# Mutating a nanobody against a Sulfolobaceae RNA-binding protein

The target is an RNA-binding protein from Sulfolobaceae, possibly a single domain of it.

Target sequence: MFEFPRRKELNVALFSSILSVESSIEEVTLKVSEIFRYLLIFRVSKLYIINDSPKLYNIIRKIFDYAILPPYLKRTIPRQKELSKVGLLSPMNIYSHIVHRLPTEGEVRIGKGGDFGLKRNLNIKDSSVLILDSVELDYIKYPYIYYSGFKLIKCDLDSIKTKKNLIIGSRNGKDPFLHKREINDLYEKNGITLLIGPPKGNLLNTLGLEFLIKSYNFIPKQGVSDIRTEEALISSLSILNLIIE

Starting nanobody, numbered sequentially along the chain: QVKLEESGGGLVQAGGSLRLSCAASERTASTKSMAWFRQAPGAEREFVAVIAGIGGRTYYADSVKGRFTISRDNAKVTVYLQMNNLKREDTAVYFCAVSDSILLLVEAEEFDYWGQGTQVTVSS

A model of the two together, with the target as the first chain:
Amino acid sequence: MFEFPRRKELNVALFSSILSVESSIEEVTLKVSEIFRYLLIFRVSKLYIINDSPKLYNIIRKIFDYAILPPYLKRTIPRQKELSKVGLLSPMNIYSHIVHRLPTEGEVRIGKGGDFGLKRNLNIKDSSVLILDSVELDYIKYPYIYYSGFKLIKCDLDSIKTKKNLIIGSRNGKDPFLHKREINDLYEKNGITLLIGPPKGNLLNTLGLEFLIKSYNFIPKQGVSDIRTEEALISSLSILNLIIE
Amino acid sequence: QVKLEESGGGLVQAGGSLRLSCAASERTASTKSMAWFRQAPGAEREFVAVIAGIGGRTYYADSVKGRFTISRDNAKVTVYLQMNNLKREDTAVYFCAVSDSILLLVEAEEFDYWGQGTQVTVSS
Repeated sequence: MFEFPRRKELNVALFSSILSVESSIEEVTLKVSEIFRYLLIFRVSKLYIINDSPKLYNIIRKIFDYAILPPYLKRTIPRQKELSKVGLLSPMNIYSHIVHRLPTEGEVRIGKGGDFGLKRNLNIKDSSVLILDSVELDYIKYPYIYYSGFKLIKCDLDSIKTKKNLIIGSRNGKDPFLHKREINDLYEKNGITLLIGPPKGNLLNTLGLEFLIKSYNFIPKQGVSDIRTEEALISSLSILNLIIE
Repeated sequence: QVKLEESGGGLVQAGGSLRLSCAASERTASTKSMAWFRQAPGAEREFVAVIAGIGGRTYYADSVKGRFTISRDNAKVTVYLQMNNLKREDTAVYFCAVSDSILLLVEAEEFDYWGQGTQVTVSS
């Protein structure tokens, strides 16, 4: 069952250094796979990667470019070290990844450079088409009826700090259960961009203490001393999803 | 860091032609998606054309389709925009952009490196 895109954006901001604790490309690929899966489950609109580690950002970018492509386009990506373990990625299972060998009417296809896995390339400005006639290959621009994944955007911390819709996941933050109306009102006006800190350091010291007012603790009374980024992400998105939808 | 240098802008009569060039400082840019955007005074920056890193396929805004052609010289790491049959509404600052992505992208936010821009003015 496929669902519509969110009415307002739900965005996530992560630091590229979240991969700094993994020691192998296998571990990195699995962690990236989990993160992408969680973002898709909650219909995240954009993933902002704060480029505090350019090497790790490059790995995330390459895995994302591979993962977002439907199966028929993946063979066009050159082999490279960063993609050596992409067989470990979970299927995205979004609407545009459900394709037939032969085109059928009502099928949505994602194309890159006019290649939609058809007999011929299409000349269309959009990367998505709806097939109207499988024999003549008549098509229209796909109007994005269903949720079709998130965009990946490289950024710096200052661009995140200035967002009007910023909230921060922090153990020092407010109880989101007691602030449901505040969170929902923000979402309805501006959407939400959720920032989760890297595994090392104190996020509020990095941002400045004035950001405490935008901070929420999505795991109150946590039973362990440290929460991994992906654990903080799924926990935060689960609670936000109940508040805003 | 990829540095981008545009050239070829200027004043041209309506119906005329211009060719914009954008040289990239890094050879790795030849495998990335490269695009042209433009911004008229008081307007938001708008997409013009892109050439994807994978497959070399091109894509155009409706307003320029059939009149503009994007191409790339991978040996020189240079992207070109051939602009024919220019109209007054084509007057803008034209920006070259490169994404770290290899995908066919059309949103300005998806591009990571930007040139300074080159002015194109179409007179009647």

All structures and binding effects described here are computed predictions, and none was measured experimentally.

## 1. Position 57

What does R57->Y do? In the binder's CDR2, R57 lies against target K112.

Result: Predicted binding is stronger, and this variant becomes the best design so far. The tyrosine still rests on K112, hydrogen bonds to its backbone and also touches target G113. The added contacts may help, as may removing a positive charge from beside a lysine.

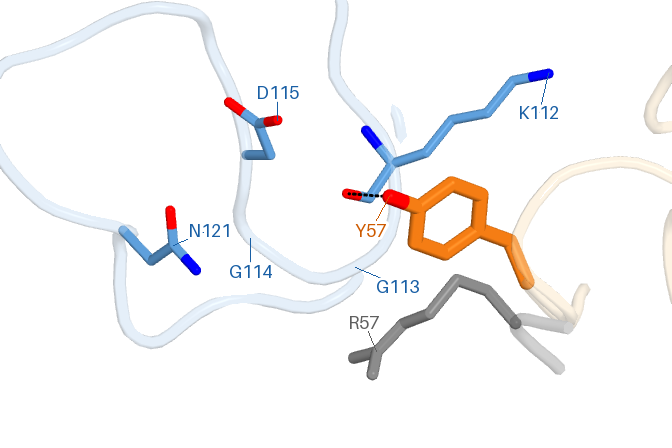
R57->Y near target K112 and G113, with the old side chain gray, the new one orange and target residues blue. Only one of the repeated predictions is pictured each time, with dashes for its possible hydrogen bonds; only those that persist from model to model count as bonds in the text.

## 2. Positions 54 and 100

How does I54->V + D100->S fare? Binder I54, in CDR2, contacts target T76 and I77. In CDR3, D100 touches the target's Y57 and forms a salt bridge with its K154.

Result: The variant is far less likely to bind, by the model, and is discarded. It has no reliable pose from which to read contacts. Valine offers less nonpolar surface and serine has no charge to pair with K154, so either could be responsible.

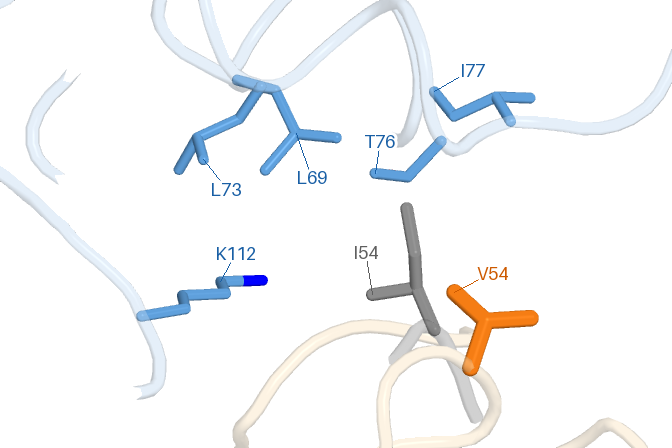
I54->V near target T76 and I77, with the variant laid onto the earlier design's pose.

## 3. Positions 57, 100, 103 and 107

What follows from Y57->G + D100->Y + L103->F + E107->F? Binder Y57 contacts target K112 and G113. In CDR3, D100 and E107 pair with target K154 and K151, respectively, while L103 nestles against target F64, D65, I68 and L69.

Result: Predicted binding is much weaker, and the mutations are dropped. The model cannot place this nanobody with confidence. Trading acids for rings beside lysines is a plausible cause, though the lost tyrosine or the bulkier residue at 103 could also contribute.

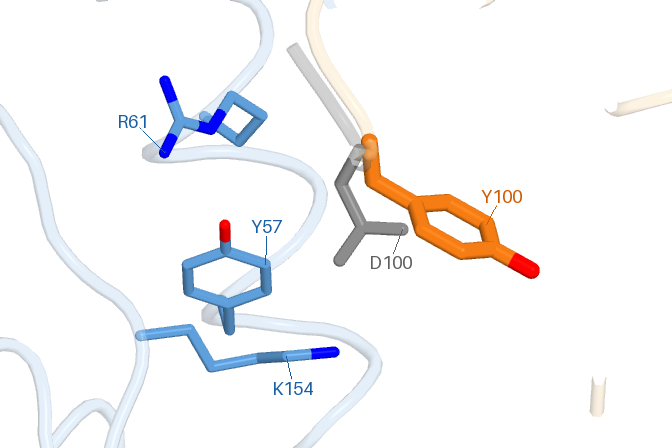
D100->Y near target Y57, R61 and K154, superimposed on the earlier design's pose.

## 4. Positions 54, 100, 101 and 110

What is the effect of I54->R + D100->S + S101->I + E110->Y? Binder I54 touches target T76 and I77, and D100 pairs with target K154. In CDR3, S101 lies against target R61 and hydrogen bonds to D65, while E110 rests on target K151.

Result: The combination is predicted to be strongly deleterious and is not kept. No dependable pose emerges. Isoleucine cannot replace the serine's hydrogen bond, and losing acids while gaining arginine probably suits the nearby lysines poorly, but no single mutation can be blamed.

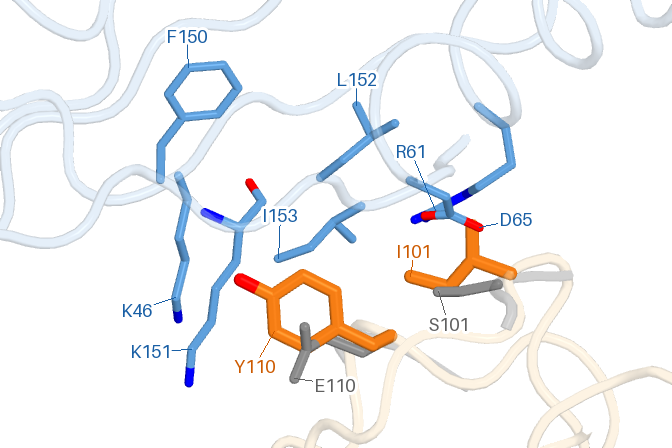
E110->Y and S101->I near target K151, R61 and D65, shown on the earlier design's pose.

## 5. Positions 104 and 112

How does the design respond to L104->Y + D112->W in CDR3? Binder L104 only grazes target K112, and binder D112 lies against target K154.

Result: The pair is predicted to be about neutral, so the best design so far is unchanged. Y104 now rests on target K112, and W112 touches target K154 and C155. There appears to be room for rings here, but the extra contact brings no clear gain.

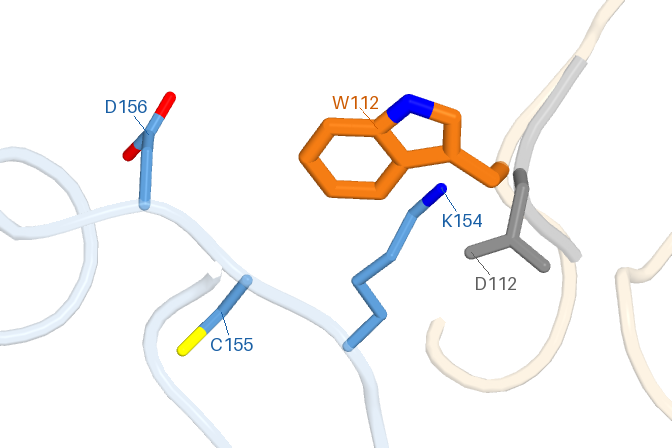
D112->W beside target K154, C155 and D156.

## 6. Positions 57 and 105

What happens with Y57->L + L105->T? Binder Y57 touches target K112 and G113 and hydrogen bonds to the K112 backbone. L105, in CDR3, makes no consistent contact with the target.

Result: By the model, this variant is much less likely to bind, and it is set aside. Its placement is uncertain. Leucine cannot make the tyrosine's hydrogen bond, but L105 might also support the shape of CDR3, and this variant cannot separate those possibilities.

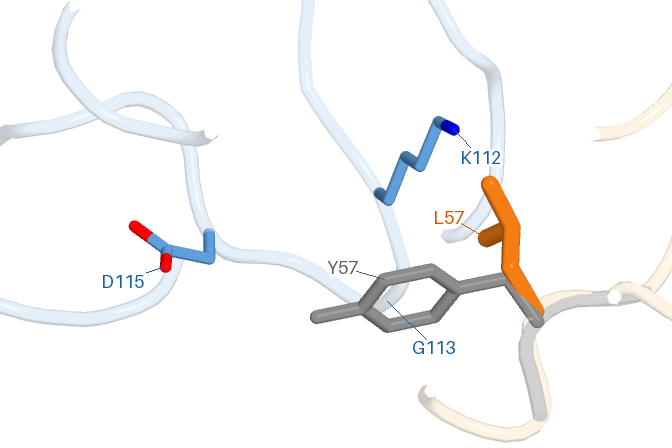
Y57->L near target K112, G113 and D115, laid onto the earlier design's pose.

## 7. Positions 57 and 101

Where does Y57->I + S101->T lead? Binder Y57 sits against target K112 and G113, while S101 touches target R61 and hydrogen bonds to D65.

Result: Predicted binding weakens sharply, with no trustworthy pose, and neither mutation is kept. Threonine retains a hydroxyl, but its extra methyl group might crowd the target helix carrying R61 and D65. The change at 57 could also be involved.

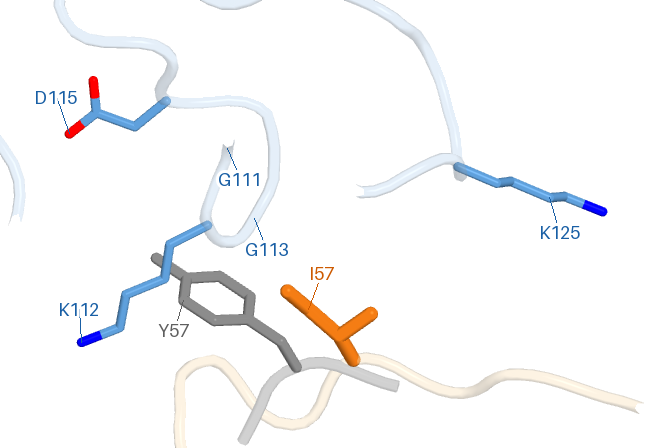
Y57->I near target K112, G113 and D115.

## 8. Positions 106 and 107

What comes of V106->T + E107->D in CDR3? Binder V106 brushes target K151, and E107 lies along that lysine and forms a salt bridge with it.

Result: The pair is predicted to be beneficial and is carried forward, alongside Y57, in the best design so far. T106 has no persistent target contact, and D107 keeps the salt bridge to K151. A shorter acid or a more polar neighbor may suit this charged surface, but the contacts alone do not explain the gain.

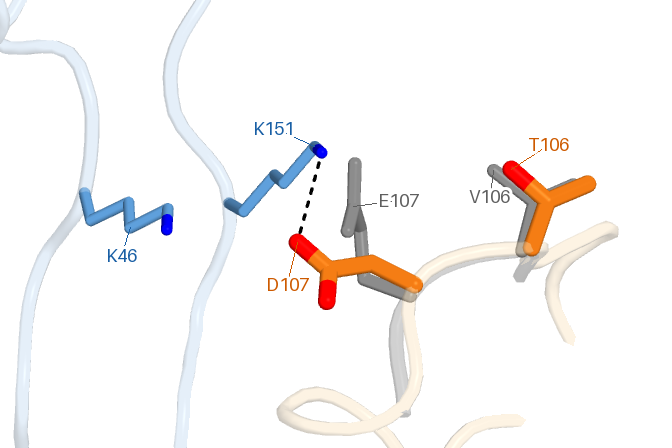
E107->D and V106->T near target K46 and K151.

## 9. Position 109

What does E109->L change? Binder E109, in CDR3, meets the target's strands, forming a salt bridge with K46 and a hydrogen bond with Y48, and resting against Y48 and I153.

Result: Predicted binding is weaker, so E109 stays. Leucine retains only the contact with I153. This lone mutation suggests that the carboxylate's polar interactions are worth more here than a hydrophobic side chain.

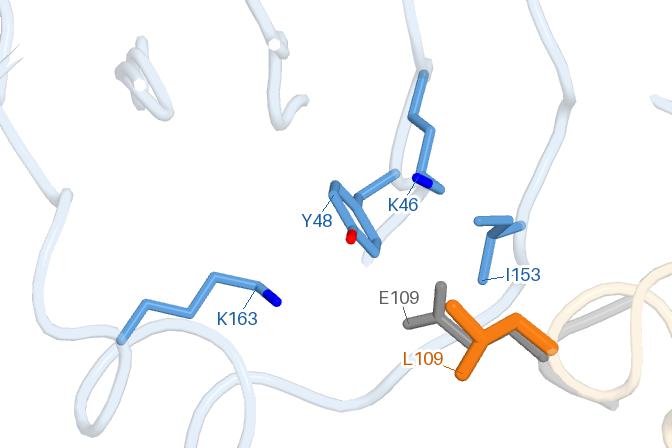
E109->L among target K46, Y48, I153 and K163.

## 10. Positions 54, 55, 103 and 110

How does I54->F + G55->E + L103->K + E110->Y turn out? Binder I54 touches target T76 and I77, while its CDR2 neighbor G55 has no regular contact. L103 lies against target D65 and L69, and E110 against target K151.

Result: The model finds this variant far less likely to bind, and it is abandoned. It settles into no convincing pose. Lysine at 103 would bring a charge to a largely nonpolar patch, despite the nearby D65, though the other mutations may share the blame.

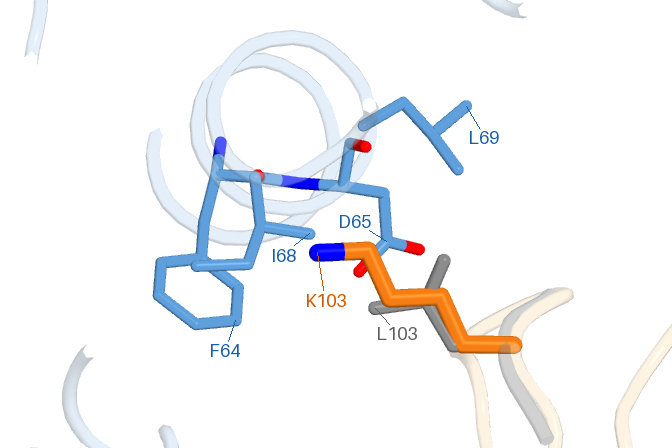
L103->K near target F64, D65, I68 and L69, overlaid on the earlier design's pose.

## 11. Position 103

What does L103->Y do on its own? Binder L103 contacts D65 on a target helix and L69 in the loop that follows.

Result: This mutation is predicted to be strongly deleterious, and leucine is retained. The complex can no longer be modelled with confidence. The site probably favors a compact nonpolar side chain, which would also fit the poor outcomes of the variants containing F103 or K103.

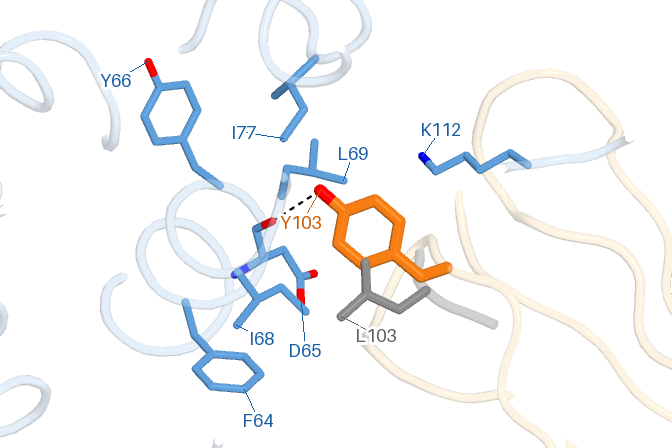
L103->Y near target F64, D65, I68 and L69.

## 12. Positions 57, 102, 109 and 110

What is the outcome of Y57->D + I102->K + E109->L + E110->Y? Binder Y57 touches target K112 and G113. I102, in CDR3, lies against target D65 and I77, and its backbone hydrogen bonds to D65. E109 engages target K46, Y48 and I153, and E110 touches target K151.

Result: Predicted binding is far weaker, with no credible pose, and the variant is dropped. E109->L is already unfavorable alone. Removing the neighboring acid and placing a charge beside target I77 may add to the cost.

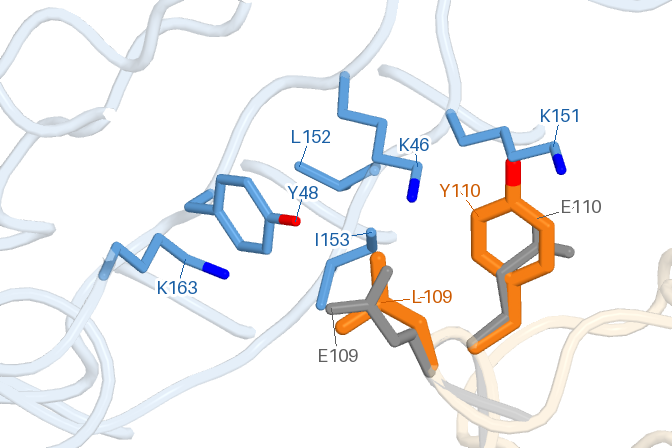
E110->Y and E109->L near target K46, Y48, K151 and I153, placed on the earlier design's pose.

## 13. Positions 32, 55, 57 and 112

What does K32->Y + G55->A + Y57->L + D112->Y bring? Binder K32, in CDR1, and G55 have no lasting target contacts. Binder Y57 rests on target K112 and G113, and binder D112 on target K154.

Result: Predicted binding is stronger, and all these mutations enter the best design so far. Binder Y112 lies against target K154 and hydrogen bonds to its backbone, while binder Y113 loses its hydrogen bond to that residue. Y32, A55 and L57 make no consistent target contact. Elsewhere, I54 reaches target L69, and D100 gains a hydrogen bond to target Y57 and a salt bridge with R61.

A subtle reseating of the loops may explain the gain, but no mutation can be credited alone. Tyrosine at binder position 57 is dispensable in this setting, which hints that L105->T contributed to the setback in variant 6.

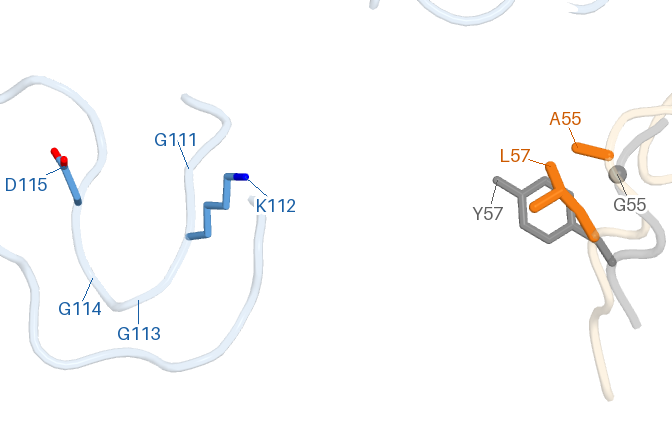
Y57->L and G55->A near target K112, G113 and D115.

## 14. Position 110

What is the effect of E110->Y alone? Binder E110 lies against K151 on a target strand.

Result: The variant is much less likely to bind, by the model, so E110 stays. The tyrosine touches target K151 and I153, but binder D107 loses its salt bridges with K46 and K151 and no longer rests on K151. The ring probably disturbs this cluster of charges, and it may also have harmed variants 4, 10 and 12.

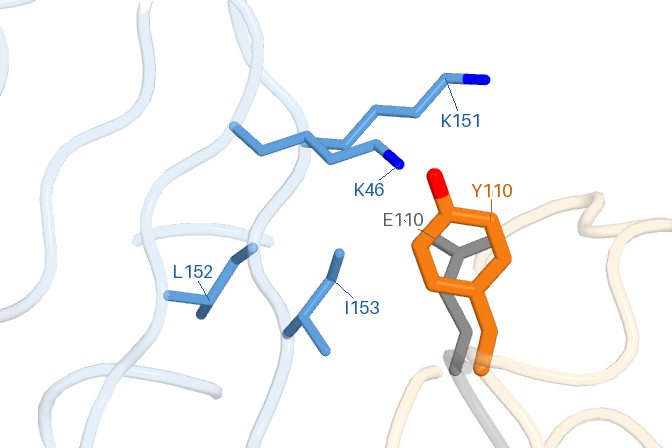
E110->Y among target K46, K151, L152 and I153.

## What the predictions favor

The best design overall is variant 13, which differs from the start by K32->Y + G55->A + R57->L + V106->T + E107->D + D112->Y. Its predicted binding is much stronger than the starting nanobody's, and its interface is modelled with confidence.

Final sequence: QVKLEESGGGLVQAGGSLRLSCAASERTASTYSMAWFRQAPGAEREFVAVIAGIAGLTYYADSVKGRFTISRDNAKVTVYLQMNNLKREDTAVYFCAVSDSILLLTDAEEFYYWGQGTQVTVSS

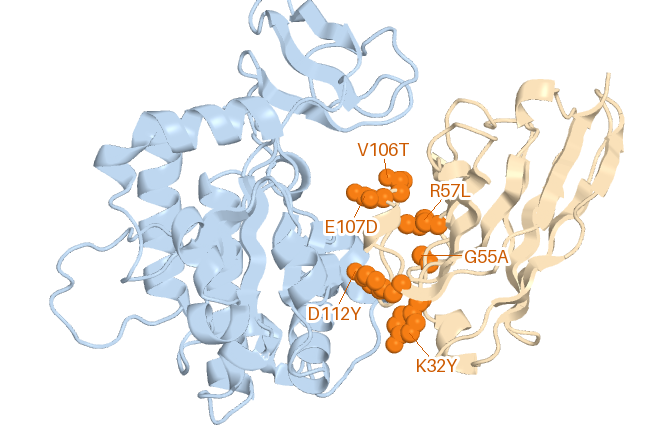
The final complex, with the target pale blue, the binder pale orange and side chains that differ from the start as orange spheres.

CDR3 carries most of the modelled interface. Against the target's helix and adjoining loops, the predictions favor aliphatic side chains: binder L103 on F64, D65, I68 and L69, I102 on I77, and CDR2's I54 on L69 and T76. Small, polar S101 and the I102 backbone hydrogen bond to target D65. The evidence is firmest for L103, since the others change only in combinations.

Facing the target's basic residues, the predictions favor acids: binder D100 for R61 and K154, D107 for K46 and K151, E109 for K46 and the hydrogen bond to Y48, and E110 beside K151. Binder position 112 accepts an aromatic ring against target K154, while position 57 need not touch the target.

The clearest changes to avoid, by the model, are tyrosine at 103 or 110 and leucine at 109. Variants that replace D100 or S101 also fare badly, though those substitutions are never tested alone.